Tuning a nanobody against a response regulator domain

The starting design was a nanobody that lay across helices, strands and loops of a response regulatory domain-containing protein from Betaproteobacteria, with CDR3 making most of the contact. Nothing was measured in a lab: all structures and effects on binding are model predictions.

Target sequence: MLVDDNEADNVFHEIMIRRAGFTGDVLIFDNGVDALDFMRQDQLRLPTCIFLDINMPMLDGFEVAIQAAPLLEGRDTTVLVMLTSSGSPQDRERAAQIPVISGYVTKPLAAALVRDMLAA

Starting nanobody: QVQLVESGGGLVQAGGSLRLSCAASERDDNILAMGWFRQAPGKEREFVAAINFITGSTDYADSVKGRFTISRDNNKNTISLQMNSLKPEDTAVYYCAASYLFRDLRLRSRYHHWGQGTQVTVSS

Modelled complex:
Amino acid sequence: MLVDDNEADNVFHEIMIRRAGFTGDVLIFDNGVDALDFMRQDQLRLPTCIFLDINMPMLDGFEVAIQAAPLLEGRDTTVLVMLTSSGSPQDRERAAQIPVISGYVTKPLAAALVRDMLAA
Amino acid sequence: QVQLVESGGGLVQAGGSLRLSCAASERDDNILAMGWFRQAPGKEREFVAAINFITGSTDYADSVKGRFTISRDNNKNTISLQMNSLKPEDTAVYYCAASYLFRDLRLRSRYHHWGQGTQVTVSS
Repeated sequence: MLVDDNEADNVFHEIMIRRAGFTGDVLIFDNGVDALDFMRQDQLRLPTCIFLDINMPMLDGFEVAIQAAPLLEGRDTTVLVMLTSSGSPQDRERAAQIPVISGYVTKPLAAALVRDMLAA
Repeated sequence: QVQLVESGGGLVQAGGSLRLSCAASERDDNILAMGWFRQAPGKEREFVAAINFITGSTDYADSVKGRFTISRDNNKNTISLQMNSLKPEDTAVYYCAASYLFRDLRLRSRYHHWGQGTQVTVSS
């Protein structure tokens, strides 16, 4: 699942996910509201990795993560990972303070990283 | 791809101490946590300890709390496990593991790279 208002980043990251050998569904949302609506409908039936950008209009990535927390509670097979251009230590530390956030990746999401995550 | 190499295992008398080390073959800034698991003969691989690289927080299995200490080299993806007051039940192959995640680190599924293991044997 990709949640990012940047269309070019979504296209690139989908390519990287496919290059890593993932053949399942890649869900793309260009805003946090639509992504949250999807999660409310309990559409996450399979093990899912959510890649969430920080800088988005209306709801930023941290706001989306906080609102997603009750929707993802008890779903051990779902992980939420920040995928962002921000390398700042402050953003990393903020992410670590939010219990629903399990990871932090600076863009670009490389195919090798996705492949290693899939092999787990 | 990152490769993990454990060292420091061996044979020790009960009540003794050992220090395990784990070195990554190359730096990977995407690694956010590392940990130790162990597997005794005929048993499942079980969680021992983990360290979150972002916060410095540590977590330990109840069976090793107060006896084992996980630590990280500040400049590298390298960790150590100081094992004190060793018991025969600590006998196992110890595995180093690395994660691109920093949450739920007791779960084996959170780790994406594994070492080959080092044998620790505690004699009574």

Residues are numbered sequentially along each chain, not by an antibody scheme. In CDR3, Leu101, Phe102 and Arg103 gathered around target Ser102, while Tyr100, His112 and His113 met the helix carrying target Asp116. CDR1 and CDR2 added smaller patches. Each step mutated the baseline, the best design up to that point.

Step 1 was I54R, in CDR2, where the isoleucine rested against target Arg92, Glu93 and Ala96. Predicted affinity fell sharply. The model could no longer place the nanobody reliably, perhaps because a long, positive side chain sat poorly beside the target's own Arg92.

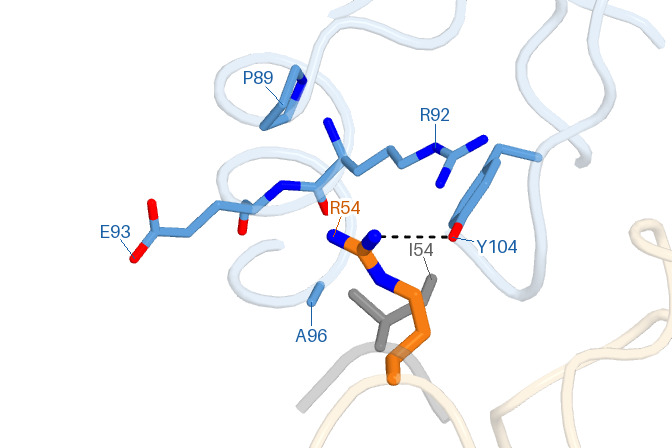
I54R near target Arg92, Glu93 and Ala96, with the old side chain gray, the new one orange and target residues blue. These views use one predicted model apiece and draw its polar contacts as dashes; the description keeps to bonds found in a majority of the models.

Step 2 was N30D/L107R. Asn30 in CDR1 touched target Leu113, while Leu107 in CDR3 had no steady partner. Predicted affinity held about level, and the baseline stayed. Asp30, similar in shape to asparagine, kept the Leu113 contact, and Arg107 only grazed target Asp76.

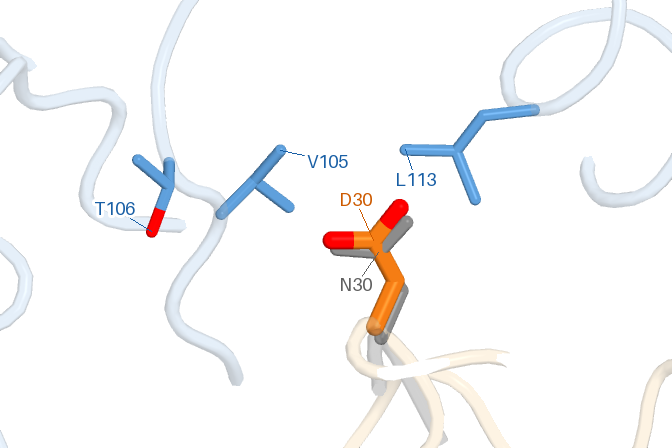
N30D beside target Val105, Thr106 and Leu113.

Step 3 tried F102M/R103I. Phe102 nestled against target Ala95, Ala96, Ile101, Ser102 and Gly103, its backbone hydrogen bonded to that of Ser102. Arg103 bonded to the target backbone at Ala96, Ile98, Pro99 and Ile101. Predicted affinity fell, and no dependable pose emerged. Isoleucine cannot donate arginine's side-chain hydrogen bonds, a plausible cost, though either mutation could have contributed.

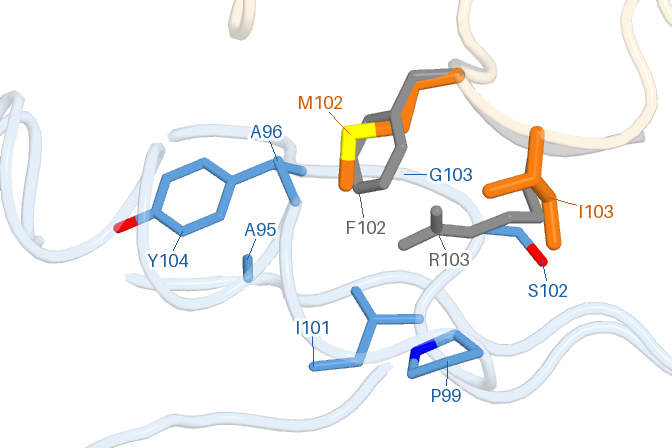
F102M/R103I among target Ala95, Ala96, Pro99, Ile101 and Ser102.

Step 4, T55P, replaced a CDR2 threonine that just brushed target Ala96. Predicted affinity fell steeply, leaving the binding geometry uncertain. With so little contact to lose, the likelier cause was loop shape: proline restricts the backbone and removes its amide hydrogen.

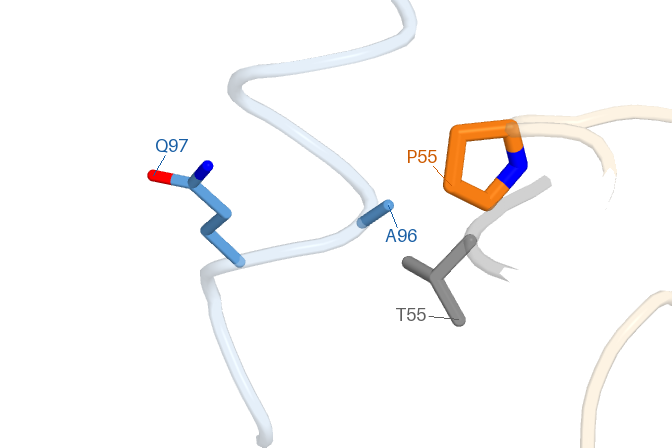
T55P next to target Ala96 and Gln97.

Step 5 made L32M in CDR1, where leucine lay on target strand residues Gly103 and Tyr104. There was little change in predicted affinity, and the mutation was not kept. Methionine only skimmed Tyr104, suggesting that leucine's hydrophobic packing had been worth little.

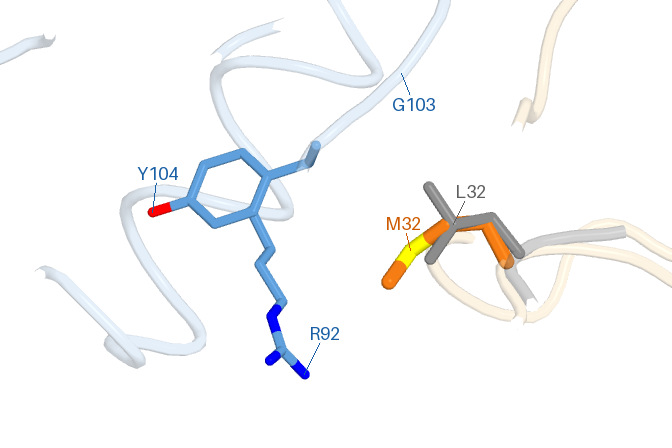
L32M near target Arg92, Gly103 and Tyr104.

Step 6, F102D, exchanged the ring lying against target Ala95, Ala96 and Ile101 for aspartate. The fall in predicted affinity was large. No trustworthy pose remained, probably because a short, charged side chain would have to shed water on a largely nonpolar patch with little in return.

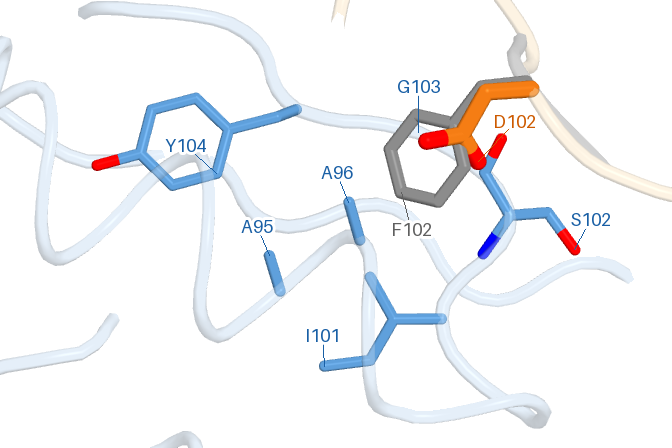
F102D facing target Ala95, Ala96, Ile101 and Ser102.

Step 7 was L101H, at a leucine that contacted target Val79 and Ser102. Predicted affinity fell far below the baseline, and the model found no convincing placement. Histidine's flat, polar ring was presumably a poor substitute beside the hydrophobic valine.

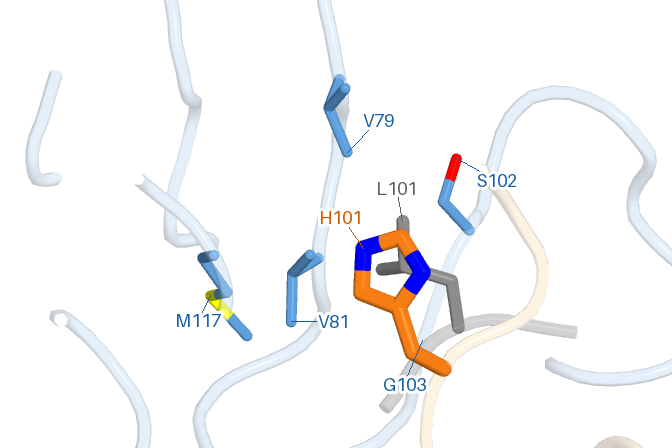
L101H with target Val79, Val81 and Ser102.

Step 8, F102Y, added a hydroxyl to the ring that sat by target Ala95, Ala96 and Gly103. Predicted affinity fell, though less than with aspartate. The pose was again unclear, but the hydroxyl may have lacked room or a hydrogen-bonding partner.

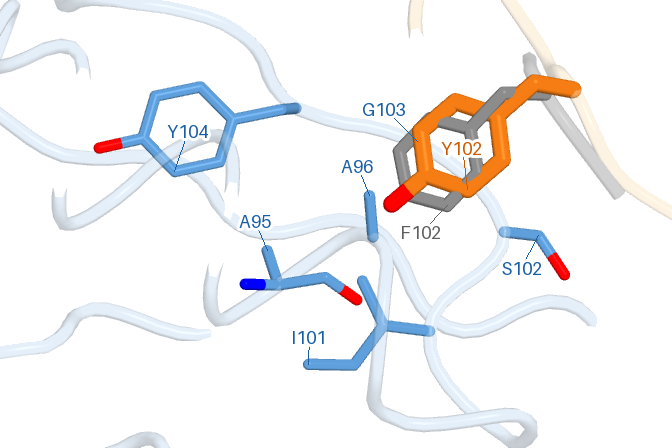
F102Y against target Ala95, Ala96, Ile101 and Gly103.

Step 9 combined two CDR3 mutations, Y111L/H112I. Tyr111 scarcely reached target Ala120, whereas His112 pressed against target Asp116, Met117 and Ala120. Predicted affinity fell heavily, with no reliable structure to inspect. His112 had more contact to lose, making its replacement the likelier culprit, but the two effects were not separated.

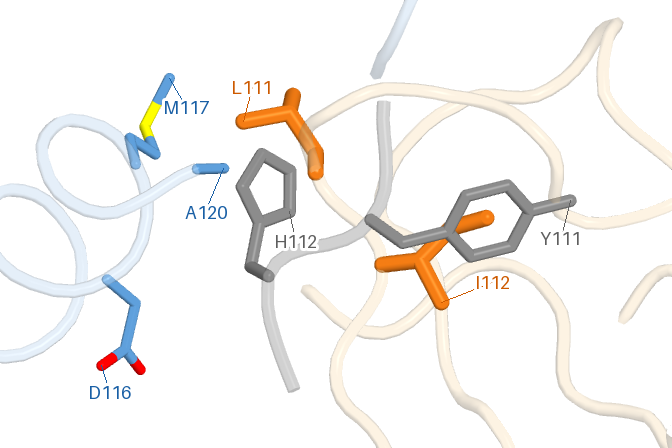
Y111L/H112I near target Asp116, Met117 and Ala120.

Step 10, still working from the starting design, was L32N/F102M. It changed the leucine on target Gly103 and Tyr104 and the phenylalanine on the patch around target Ala95. Predicted affinity rose, and this became the baseline.

Asn32 hydrogen bonded to the backbone of target Tyr104, while Met102 preserved phenylalanine's packing and backbone bond. Nearby, Asn30 gained contact with target Val105 and bonded to both the backbone and side chain of target Thr106. Ile54 lost its packing against target Glu93, as did Tyr100 against target Asp116. The gain plausibly came from CDR1 amides satisfying polar groups along the target strand, although neither mutation was tried alone.

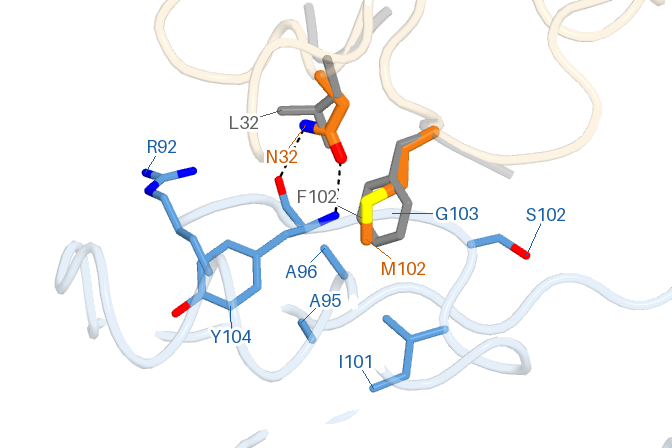
L32N/F102M with target Ala95, Ala96, Ser102, Gly103 and Tyr104.

Step 11, H113K, replaced a histidine that touched and hydrogen bonded to target Asp116. Predicted affinity rose, and the lysine was carried forward. It formed a salt bridge with Asp116, the likely source of the gain, since lysine is reliably positive at neutral pH and histidine is mostly uncharged. Tyr100 also regained its packing on Asp116. Arg103 picked up a bond to the backbone of target Ala95 and packing on target Ala96, a contact that Ile54 lost.

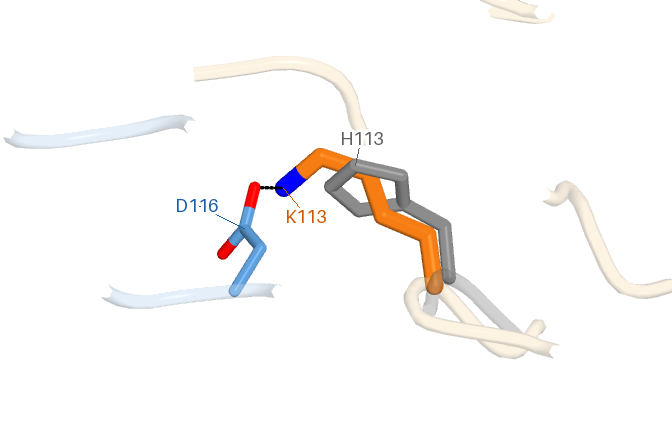
H113K beside target Asp116.

Step 12 was T55L/Y111R, at residues that lightly touched target Ala96 and Ala120, respectively. A large fall in predicted affinity followed, and the nanobody's position became uncertain. Such faint contacts did not explain it, and neither mutation could be singled out.

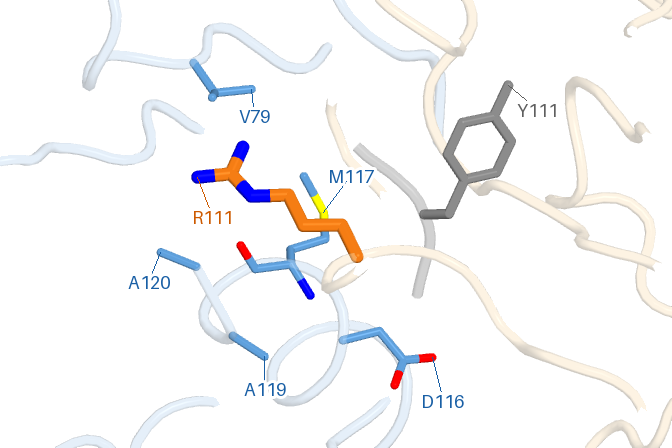
Y111R near target Val79, Asp116, Met117 and Ala120.

Step 13 made Y111I alone, at the same tyrosine on the fringe of target Ala120. Predicted affinity rose, so isoleucine joined the baseline. It too hardly reached Ala120. Elsewhere, Arg103 traded its bond to target Ala95 and packing on Ala96 for packing and a backbone bond at target Pro99, and His112 lost contact with target Ala120. Direct contact did not explain the gain; the branched side chain may have altered how CDR3 sat.

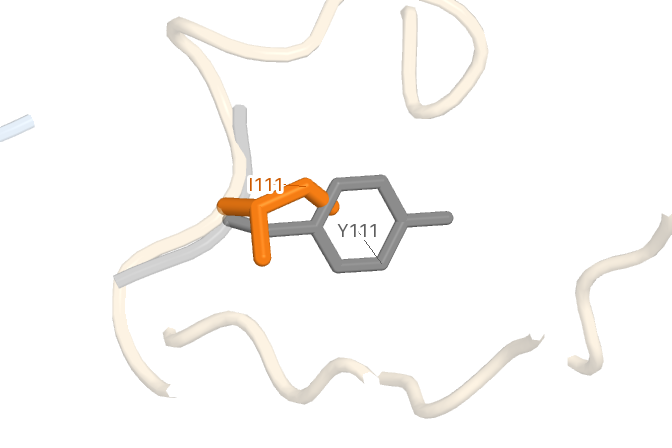
Y111I, with no target residue close enough to be drawn.

Step 14 tested L107R by itself, at the leucine without a consistent target contact. Predicted affinity was essentially unchanged, and leucine stayed. As before, arginine only brushed target Asp76. Opposite charges that meet so loosely probably remain screened by water.

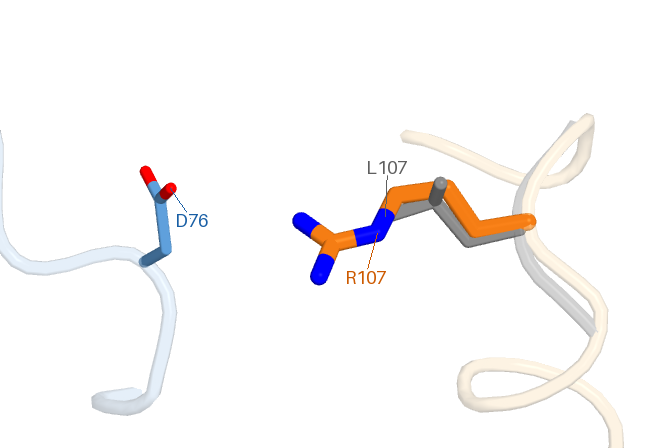
L107R and target Asp76.

Step 15, N30L, replaced the asparagine that now touched target Val105 and Leu113 and bonded to Thr106. Predicted affinity fell. Leucine kept only the Leu113 contact. It is close to asparagine in size but has no side-chain amide, so the lost Thr106 bonds were the likely cost.

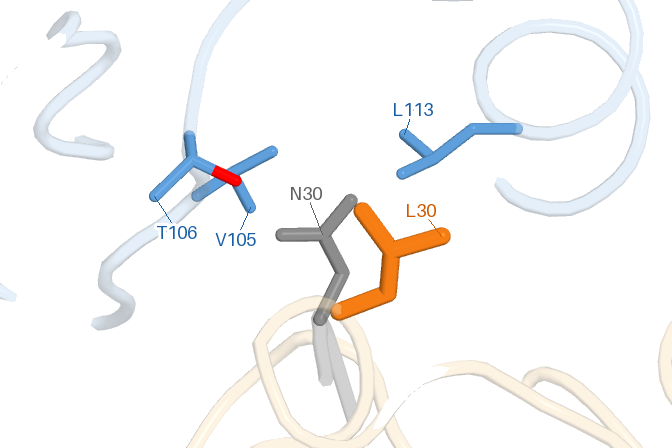
N30L beside target Val105, Thr106 and Leu113.

Step 16 was Y100F/R103I. Tyr100 lay against target Leu113 and Asp116 and hydrogen bonded to the latter, while Arg103 held the target backbone between Ala96 and Ile101. The pair brought a fall in predicted affinity. Phe100 retained the packing without the bond, and Ile103 touched only target Ser102. A new bond from binder Arg110 to the backbone of target Asp76 apparently did not compensate, though each mutation's share of the loss was unknown.

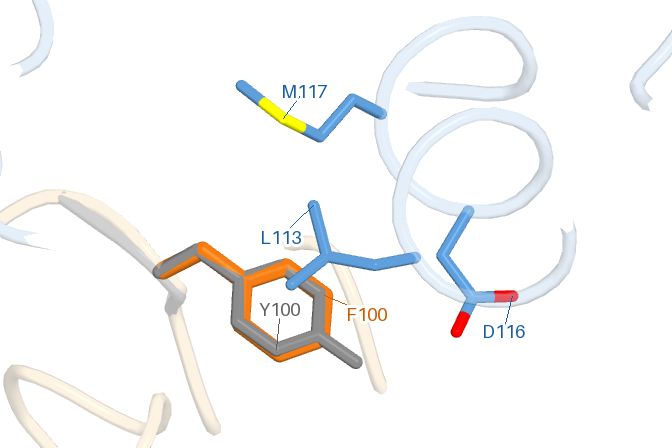
Y100F against target Leu113, Asp116 and Met117.

Step 17, Y100L, changed only that tyrosine on target Leu113 and Asp116. Predicted affinity fell sharply. Leucine touched target Leu113 and Met117 but lost Asp116 entirely, while Leu101 regained contact with target Val79. The milder fall of the phenylalanine double mutant suggested that the aromatic ring mattered in its own right.

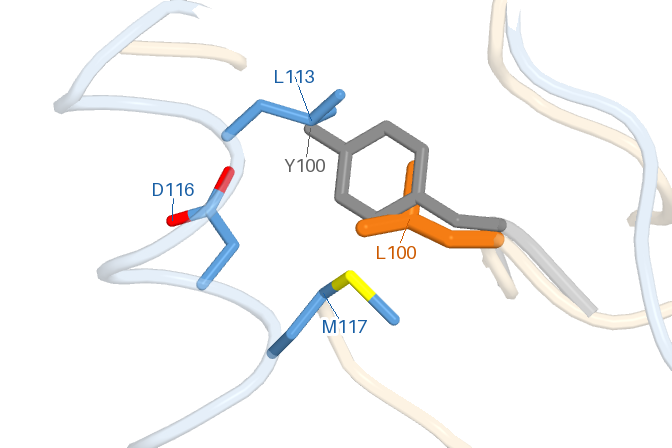
Y100L against target Leu113, Asp116 and Met117.

Step 18 was N30Y/N32V, replacing the asparagines bonded to target Thr106 and Tyr104. Predicted affinity fell a long way. Tyr30 still touched target Val105 and Leu113 and found a bond to the backbone of Pro108, but the Thr106 bonds were gone. Val32 merely grazed target Tyr104, and Arg103 no longer leaned on target Pro99. Losing both amides probably loosened CDR1's hold on the strand.

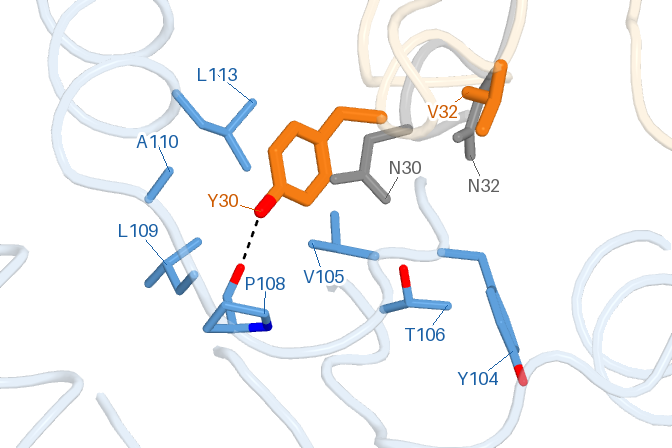
N30Y/N32V along target Tyr104, Val105, Thr106, Pro108 and Leu113.

The best design was the one from step 13, carrying L32N/F102M/Y111I/H113K. Its predicted affinity stood far above that of the start, although the model was only moderately sure of its interface.

Final nanobody: QVQLVESGGGLVQAGGSLRLSCAASERDDNINAMGWFRQAPGKEREFVAAINFITGSTDYADSVKGRFTISRDNNKNTISLQMNSLKPEDTAVYYCAASYLMRDLRLRSRIHKWGQGTQVTVSS

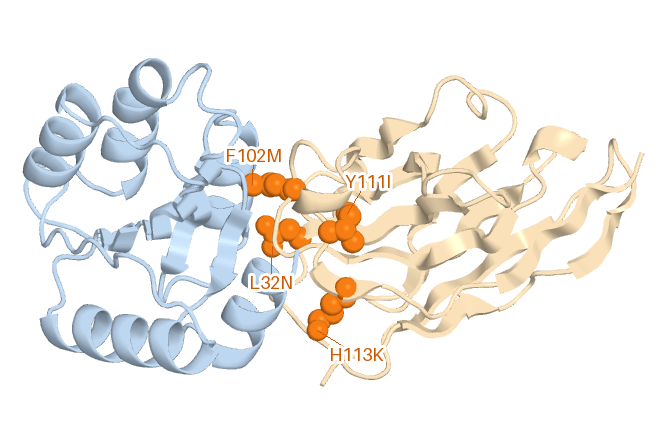
The whole final complex, with the target pale blue, the nanobody pale orange and the mutated side chains as orange spheres.

The predictions favor a binder that holds three parts of this target. Along the strand from target Tyr104 to Thr106, they favor small hydrogen-bonding side chains, Asn30 and Asn32, over hydrophobic ones. Around target Ala95 to Gly103, they favor nonpolar Leu101 and Met102, flanked by Ile54, with Arg103 bonding to the target backbone, although the evidence for Asn32, Met102 and Arg103 came from paired mutations. On the helix bearing target Asp116, they favor aromatic Tyr100 and positive Lys113, with His112 packed alongside. Isoleucine is preferred at binder position 111, for reasons the contacts leave open.

The same predictions argue against polar or charged replacements at binder positions 101 and 102, arginine at 54, proline at 55 and losing the ring at 100. They favor added charge where it can form a direct salt bridge, as Lys113 did with target Asp116.